The target is a bacterial protein containing CBS domains.

Target sequence: MPEPEQVTRVKDVMRKDVVTIDGTATIIDALHLMTENSIKSLVITPHSETDAYGIVTFTDIAKKIVASDERIEMLNVFDIMTKPCIAVRGNLNIRYAVKLLTDLNISRAIVVDGDILKGIVSLSDIIKMLTKGIK

The binder is an antibody Fv, numbered sequentially along VH and VL rather than by an antibody scheme.

Starting design: VH: EVQLVESGGGLVQPGGSLRLSCAASGYSVSDRHTHWVRQAPGKGLEWIGGIYPPEGEIIFSPKFKGRFTISADTSKNTAYLQMNSLRAEDTAVYYCARVGYGAELDYWGQGTLVTVSS VL: DIQMTQSPSSLSASVGDRVTITCRASSSDERLVIHWYQQKPGKAPKLLIYSTRLLQSGVPSRFSGSRSGTDFTLTISSLQPEDFATYYCQQSDDYYTFGQGTKVEIK

Co-folded model of the target and the binder:
């Protein structure tokens, strides 16, 4: 059977420069980490082998500040994060990654190799890859 | 507390074989990747390969594929490095390490010395 | 596979000095990350920094990591007596490769 020569996989478009934080960290700590690293999202690593990955974005924090009567200095990452976050494998065809993201109405998923966090893939990253060949 | 302990090193003649063990405690090897790294006397670190037991997935540095194999026994919470056709240049301290969620080697064993000499 | 070229191979420094060690990646992939390890004679390596700039638990804040282009840097802001050791960088993309090591010695 001939090899599919044009299969673009999640690992080909994903971001590998993922920054992590513990869920017990304060939101102030999270904002500092985002600012120091010029990034707008953080992945929360599992607390134990029976736990799941989480994700928190600058947008999530901003929404909480605007929409909540809670003071930001009193909040921890676990108060705002999305957990579980959706995970895919690096070898997944991006066609199915797009379908998964759109069907679930989410913009991004983490990429894992077993327990190892390999990256984050987003709809915008996939679109950017697909449009590079159009010019 | 997470610990890894290598064992099975020793003196072996060229052409011989040796099986190293990496006994883990404080976590399950069936949940994590385990890798092997060696260091010849006075030299730097050299990555050998690793295993993710749930999928039986094994990755090797191209240099070592063919002579070395990696396995795990999850019932004993232990990973193994099988070394065959040993040569003098395989003399080194052999480490096993757990792979962290960011692909770093976050916990290392103390190492076991393998000496290949006639 | 990605090669990591570490420099210098050794350096001499005094307690209190600022020390900088560089690893250059053979890949220009801006998404590449690396990890830094400290090794003292007769001991196993110890993780210091992972994912280019994140401090491992229990590592003093005088250690930091950064990146500029293909050059990754480990900095010790004020060298302490316990910091005399050999330091290795390592990338973990498809295959793991280590830099050649940098030995930090007392002047």
């Amino acid at each position: 059977m001939p090899e599919p020569e044009q299969v673009t996989r999640v690992k080909d478009v994903m971001r590998k420069d993922v920054v992590t934080i513990d869920g017990t960290a304060t939101i102030i700590d999270a904002l500092h980490l985002m600012t120091e690293n010029s990034i707008k999202s953080l992945v929360i690593t599992p607390h134990s082998e029976t736990d799941a990955y989480g994700i928190v974005t600058f947008t999530d924090i901003a929404k909480k500040i605007v929409a909540s009567d809670e003071r930001i200095e009193m909040l921890n990452v676990f108060d705002i994060m999305t957990k579980p976050c959706i995970a895919v494998r690096g070898n997944l065809n991006i066609r199915y990654a797009v379908k998964l993201l759109t069907d679930l109405n989410i913009s991004r998923a983490i990429v894992v190799d077993g327990d190892i966090l390999k990256g984050i893939v987003s709809l915008s990253d996939i679109i950017k890859m697909l449009t590079k060949g159009i010019k | 507390e997470v610990q890894l302990v290598e064992s099975g090193g020793g003196l072996v003649q060229p052409g011989g074989s040796l099986r190293l063990s990496c006994a883990a405690s404080g976590y399950s090897v069936s949940d994590r990747h385990t890798h092997w790294v060696r260091q010849a006397p006075g030299k730097g670190l050299e990555w050998i390969g690793g295993i993710y037991p749930p999928e039986g997935e094994i990755i090797f540095s191209p240099k070592f594929k063919g002579r070395f194999t990696i396995s795990a026994d999850t019932s004993k919470n232990t990973a193994y490095l099988q070394m065959n056709s040993l040569r003098a240049e395989d003399t080194a301290v052999y480490y096993c390490a757990r792979v962290g969620y960011g692909a770093e080697l976050d916990y290392w064993g103390q190492g076991t010395l393998v000496t290949v000499s006639s | 596979d990605i090669q990591m070229t570490q420099s210098p191979s050794s350096l001499s420094a005094s307690v209190g000095d600022r020390v900088t060690i560089t690893c250059r990646a053979s890949s220009s992939d801006e998404r590449l990350v690396i990890h830094w390890y400290q090794q003292k004679p007769g001991k196993a390596p110890k993780l210091l920094i992972y994912s280019t700039r994140l401090l491992q638990s229990g590592v003093p804040s005088r250690f930091s990591g950064s990146r500029s282009g293909t050059d990754f840097t480990l900095t010790i802001s004020s060298l302490q007596p316990e910091d005399f050791a050999t330091y290795y960088c390592q990338q973990s993309d498809d295959y793991y490769t280590f830099g050649q090591g940098t030995k930090v010695e007392i002047k």

The site combines charged and nonpolar surface. It includes much of the target's K11 to T20 segment, L33 and N37 on a helix, a loop from T45 to Y53, R89, and a loop and strand from D113 to K118. Every structure and outcome here is a computer prediction, unconfirmed by experiment.

## Trial 1: VH H33Y

What happens when tyrosine replaces this CDR-H1 histidine?

Result: The variant scores below the start, which remains the working design. VH H33 lies against target D113 and I116, hydrogen-bonds to the D113 backbone, and bonds to D115 through its own backbone. With tyrosine, the complex cannot be modelled reliably, perhaps because the larger ring fits this loop poorly.

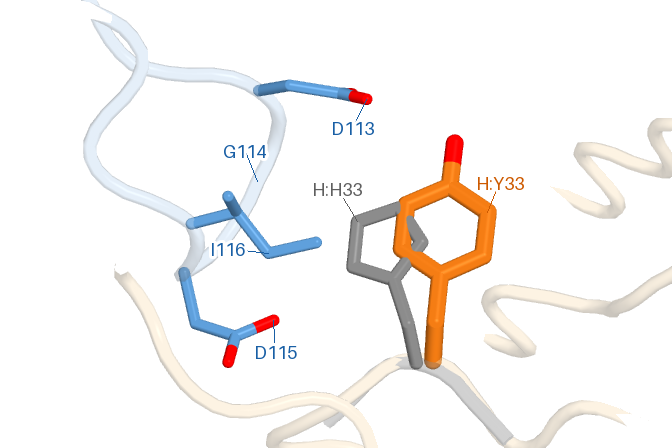
VH H33Y is overlaid on the earlier pose beside target D113, G114, D115 and I116, with the old side chain gray, the new one orange and the target's residues blue. These views use one predicted model apiece and draw its polar contacts as dashes; the discussion ignores those that don't recur across predictions.

## Trial 2: VH R32K/Y101M

How does the design fare with lysine in CDR-H1 and methionine in CDR-H3?

Result: The pair is predicted to be harmless, but is not carried forward. Lysine keeps the positive charge and the salt bridge to target D115. Methionine retains packing against target T45 and Y53, exchanging P46 and D115 for L117. The backbone-to-backbone hydrogen bond with L117 survives.

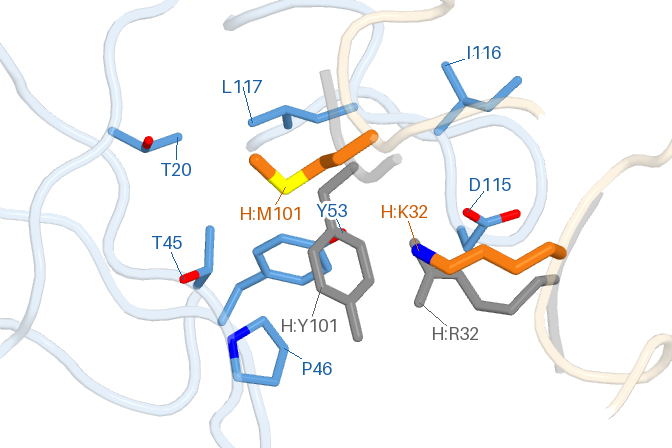
VH R32K/Y101M is shown with target T45, Y53, D115, L117 and their neighbors.

## Trial 3: VH V29I

Does one extra carbon matter at this CDR-H1 position?

Result: The variant is a poorer predicted binder and is set aside. VH V29 has no consistent target contact, and isoleucine leaves the binding arrangement uncertain. The contacts do not explain the loss.

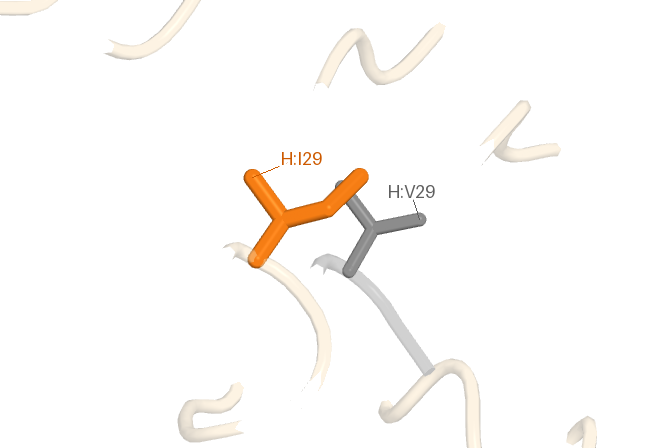
VH V29I is shown with no target residue near enough to draw.

## Trial 4: VL Y50R

What follows when a framework tyrosine becomes arginine?

Result: The variant scores about level with the working design, which stays unchanged. Both side chains only graze target T20, which may explain why such different chemistries are tolerated.

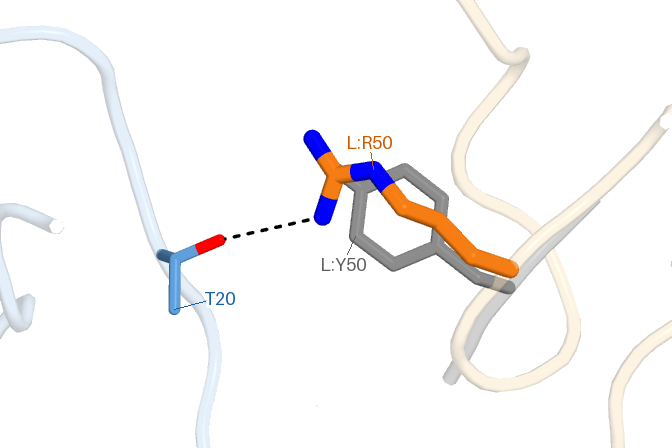
VL Y50R appears beside target T20.

## Trial 5: VL L54W

How does tryptophan compare with leucine in CDR-L2?

Result: This is a far better predicted binder and becomes the working design. Leucine touches only target V19, whereas tryptophan also reaches L33 and N37. Its broad ring plausibly covers more of this largely nonpolar patch. Elsewhere, VL R31 gains hydrogen bonds to the target backbone at K11 and D12, plus packing against D12.

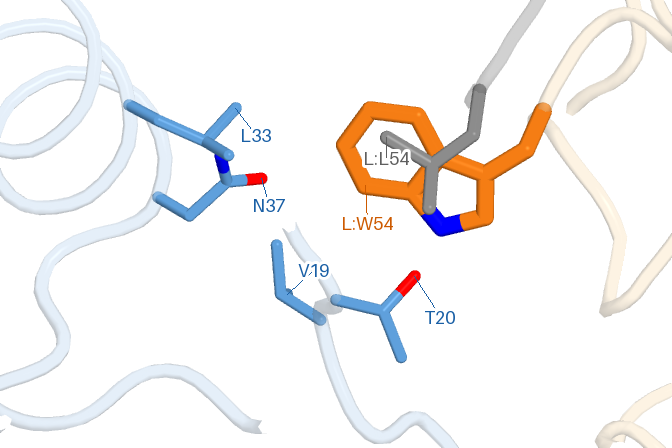
VL L54W is shown with target V19, T20, L33 and N37.

## Trial 6: VL Y96F

What is the effect of removing this CDR-L3 hydroxyl?

Result: The replacement is predicted to be very harmful, so tyrosine stays. VL Y96 only brushes target I116, yet phenylalanine yields no dependable model of the complex. That light contact does not account for so large an effect.

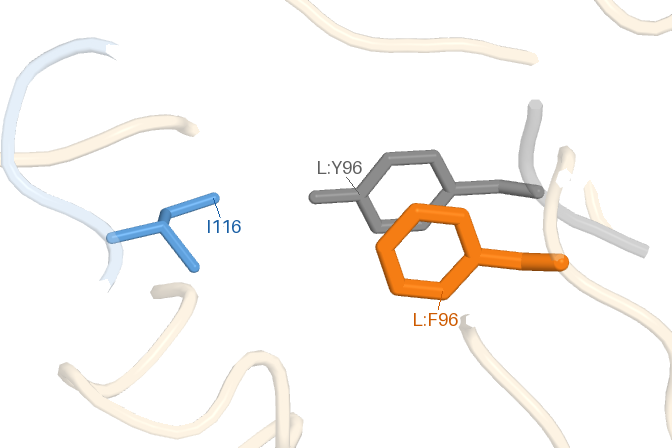
VL Y96F appears beside target I116.

## Trial 7: VH H33R

How does arginine fare in place of the CDR-H1 histidine?

Result: It scores far below the working design and is dropped. Histidine rests against target D113 and I116 and hydrogen-bonds with D115, while the arginine variant cannot be placed with confidence. A positive charge complements these aspartates in principle, so size or shape may be the obstacle.

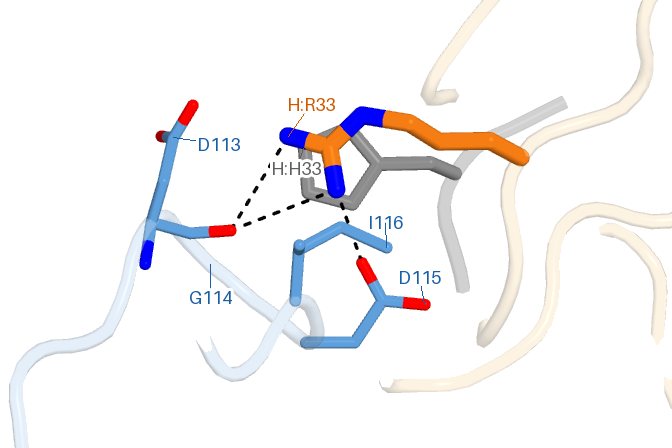
VH H33R is shown with target D113, G114, D115 and I116.

## Trial 8: VL R31L/V33I

What do leucine and isoleucine do together in CDR-L1?

Result: They make a much poorer predicted binder, and neither is kept. VL R31 hydrogen-bonds to the target backbone at K11, D12 and M14, despite lying near the positive K16, and VL V33 touches target D17. The variant has no trustworthy docked structure. Leucine's side chain cannot supply those bonds, a plausible cause, although the two replacements are not separated.

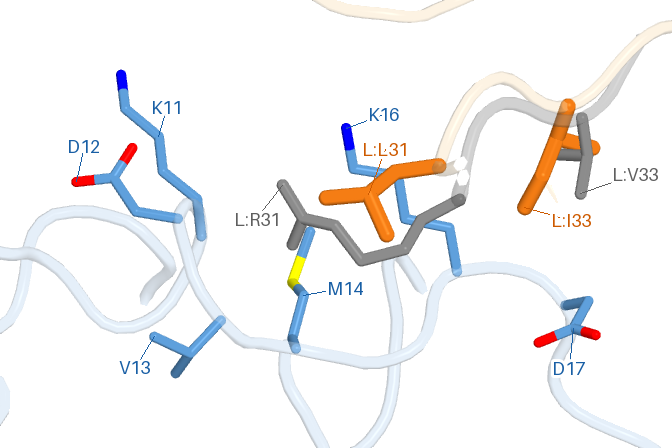
VL R31L/V33I is overlaid on the earlier pose near target K11 to M14, K16 and D17.

## Trial 9: VH Y101F

How does the design respond to phenylalanine at this CDR-H3 position?

Result: The variant scores far below the working design and is discarded. Tyrosine nestles against target T45, P46, Y53 and D115 and pairs its backbone with L117. With phenylalanine, the placement becomes unreliable. Losing the hydroxyl is not a sufficient explanation, since methionine also lacks it and is tolerated alongside VH R32K.

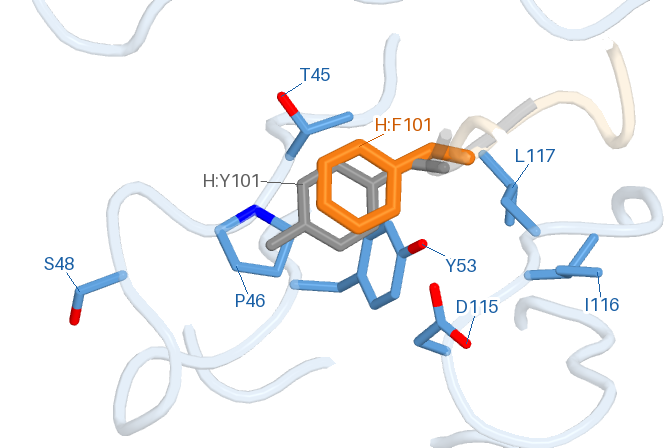
VH Y101F is shown among target residues including T45, P46, Y53, D115 and L117.

## Trial 10: VH D31Y

What happens when a CDR-H1 aspartate becomes tyrosine?

Result: The replacement is predicted to be helpful and joins VL L54W in the working design. Aspartate holds a negative charge against target E49. Tyrosine keeps the packing without the charge, probably relieving repulsion. Meanwhile, VH H33 gains contact with target G114, and VL R31 loses contact with target V13.

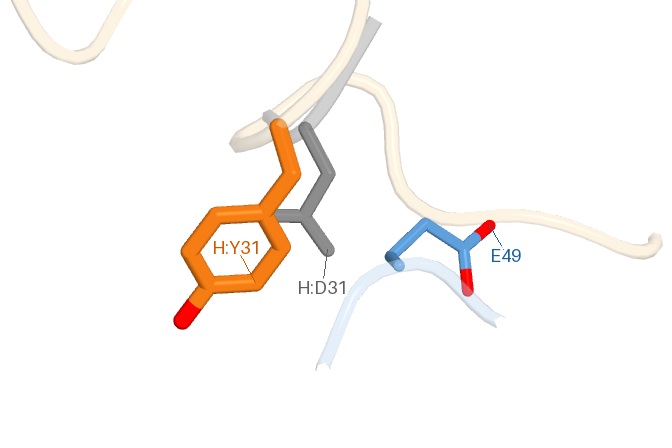
VH D31Y appears beside target E49.

## Trial 11: VH H33R

With VH Y31 now nearby, how does this arginine fare?

Result: It is predicted to be harmful, and histidine stays. Arginine now forms salt bridges with target D113 and D115, bonds to the D113 backbone and still touches I116. However, histidine's hydrogen bonds with D115 and packing against D113 and G114 disappear, as does the backbone bond between VL S92 and target K118. VH E55 also sits near the like-charged target D113. The compact histidine's fit seems to outweigh added salt bridges.

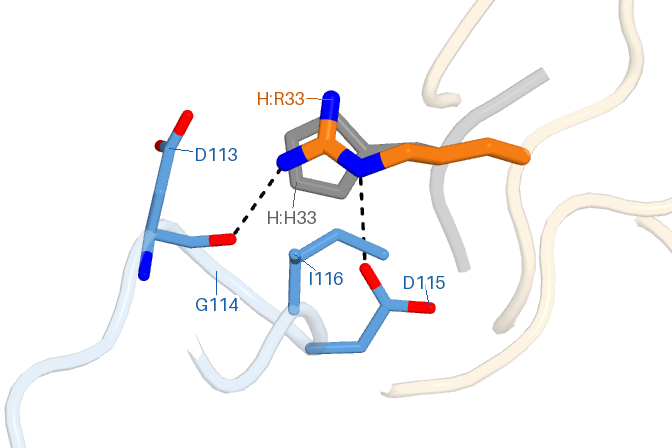
VH H33R is drawn alongside target D113, G114, D115 and I116.

## Trial 12: VL W54M

How does methionine compare with tryptophan in CDR-L2?

Result: The variant is a far poorer predicted binder, so tryptophan is retained. Both residues touch target V19 and L33, but other contacts vanish: VH R32 with target E49, VH H33 with target G114, and VL R31 with the target K11 backbone. Since leucine also trails tryptophan, the large rigid ring may help seat the whole Fv.

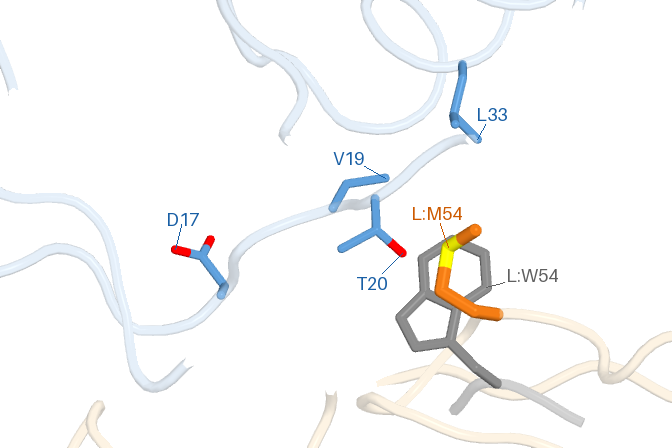
VL W54M is shown with target D17, V19, T20 and L33.

## Trial 13: VH Y52M

What follows when methionine replaces this CDR-H2 tyrosine?

Result: The change is predicted to be very harmful and is not adopted. Tyrosine lies against target G114 and D115, while methionine gives no reliable arrangement. A flat ring may suit the exposed backbone around glycine better than a flexible chain does.

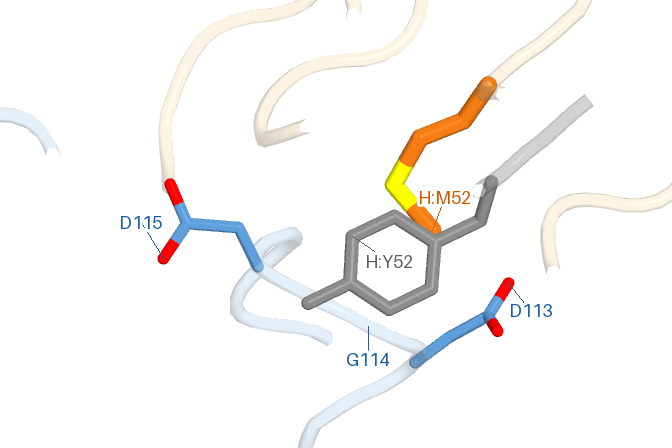
VH Y52M appears with target D113, G114 and D115.

## Trial 14: VH G102L/E104Q

What is the effect of adding a leucine and removing a charge in CDR-H3?

Result: The pair scores above the working design, and both replacements are carried forward. Glycine scarcely reaches target L117, whereas leucine packs against both L117 and T20. Neither glutamate nor glutamine at VH 104 contacts the target consistently. Added nonpolar packing is a plausible reason, but neither replacement is tested alone.

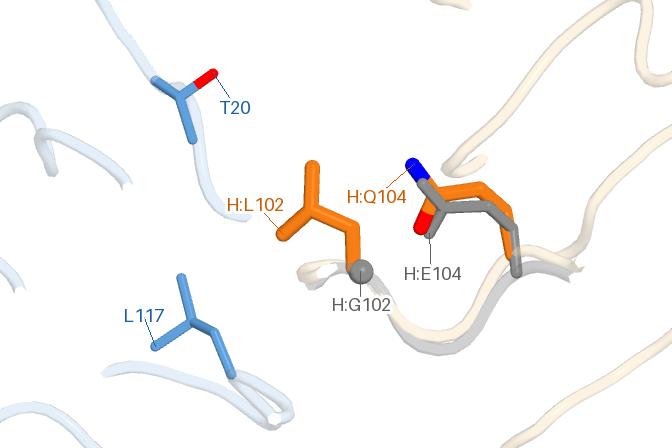
VH G102L/E104Q is shown with target T20 and L117.

## Trial 15: VH Y31H/VL R31V

How does the design fare with histidine in CDR-H1 and valine in CDR-L1?

Result: It is a much poorer predicted binder, and the working design stands. VH H31 keeps the packing against target E49 and adds a hydrogen bond. VL V31 makes no lasting contact, forfeiting arginine's bonds to the target backbone. VL L32 gains packing against target K16 and D17, but VL D29 loses its salt bridge to K16, and VH H33 its backbone bond to target D115. Together with trial 8, this suggests that VL R31 matters, though neither trial isolates it.

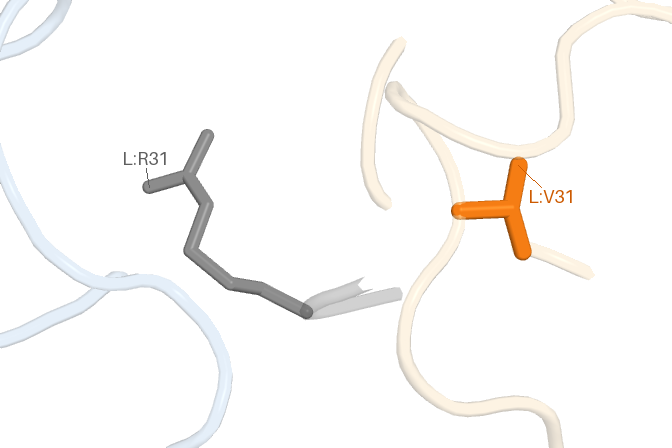
VL R31V is shown with the old binder overlaid on the new pose and no target residue drawn.

## The final design

The best design combines VH D31Y/G102L/E104Q with VL L54W. It is a far better predicted binder than the start, and its interface is modelled with confidence.

Final design: VH: EVQLVESGGGLVQPGGSLRLSCAASGYSVSYRHTHWVRQAPGKGLEWIGGIYPPEGEIIFSPKFKGRFTISADTSKNTAYLQMNSLRAEDTAVYYCARVGYLAQLDYWGQGTLVTVSS VL: DIQMTQSPSSLSASVGDRVTITCRASSSDERLVIHWYQQKPGKAPKLLIYSTRWLQSGVPSRFSGSRSGTDFTLTISSLQPEDFATYYCQQSDDYYTFGQGTKVEIK

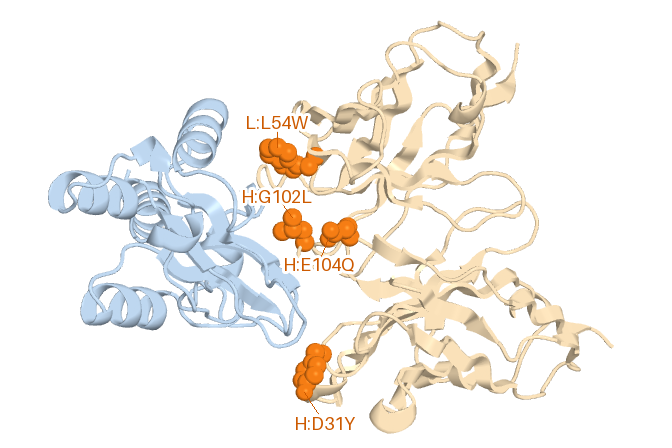
The whole final complex shows the target in pale blue, the binder in pale orange and the side chains that differ from the start as orange spheres.

## What this target wants

Around target D113 to L117, the predictions favor a compact, hydrogen-bonding histidine at VH 33 and tyrosine at VH 52. A positive residue at VH 32 pairs with target D115. VH Y101 links the T45 loop to the L117 strand, with methionine tolerated in the pair tested. Leucine at VH 102, accompanied by glutamine at VH 104, extends the packing to target T20.

Elsewhere, the predictions favor tryptophan at VL 54 over target V19, and a neutral tyrosine rather than an acid at VH 31 beside target E49. Arginine at VL 31 appears suited to the target backbone around K11 to M14, while VL D29 and D93, never varied, pair with target K16.

The predictions argue against tyrosine or arginine at VH 33, methionine at VH 52 or VL 54, phenylalanine at VH 101 or VL 96, and probably nonpolar residues at VL 31. Sparse contact does not make a position safe to change: VL Y50 tolerates arginine, but conservative replacements at VH V29 and VL Y96 are predicted to be harmful.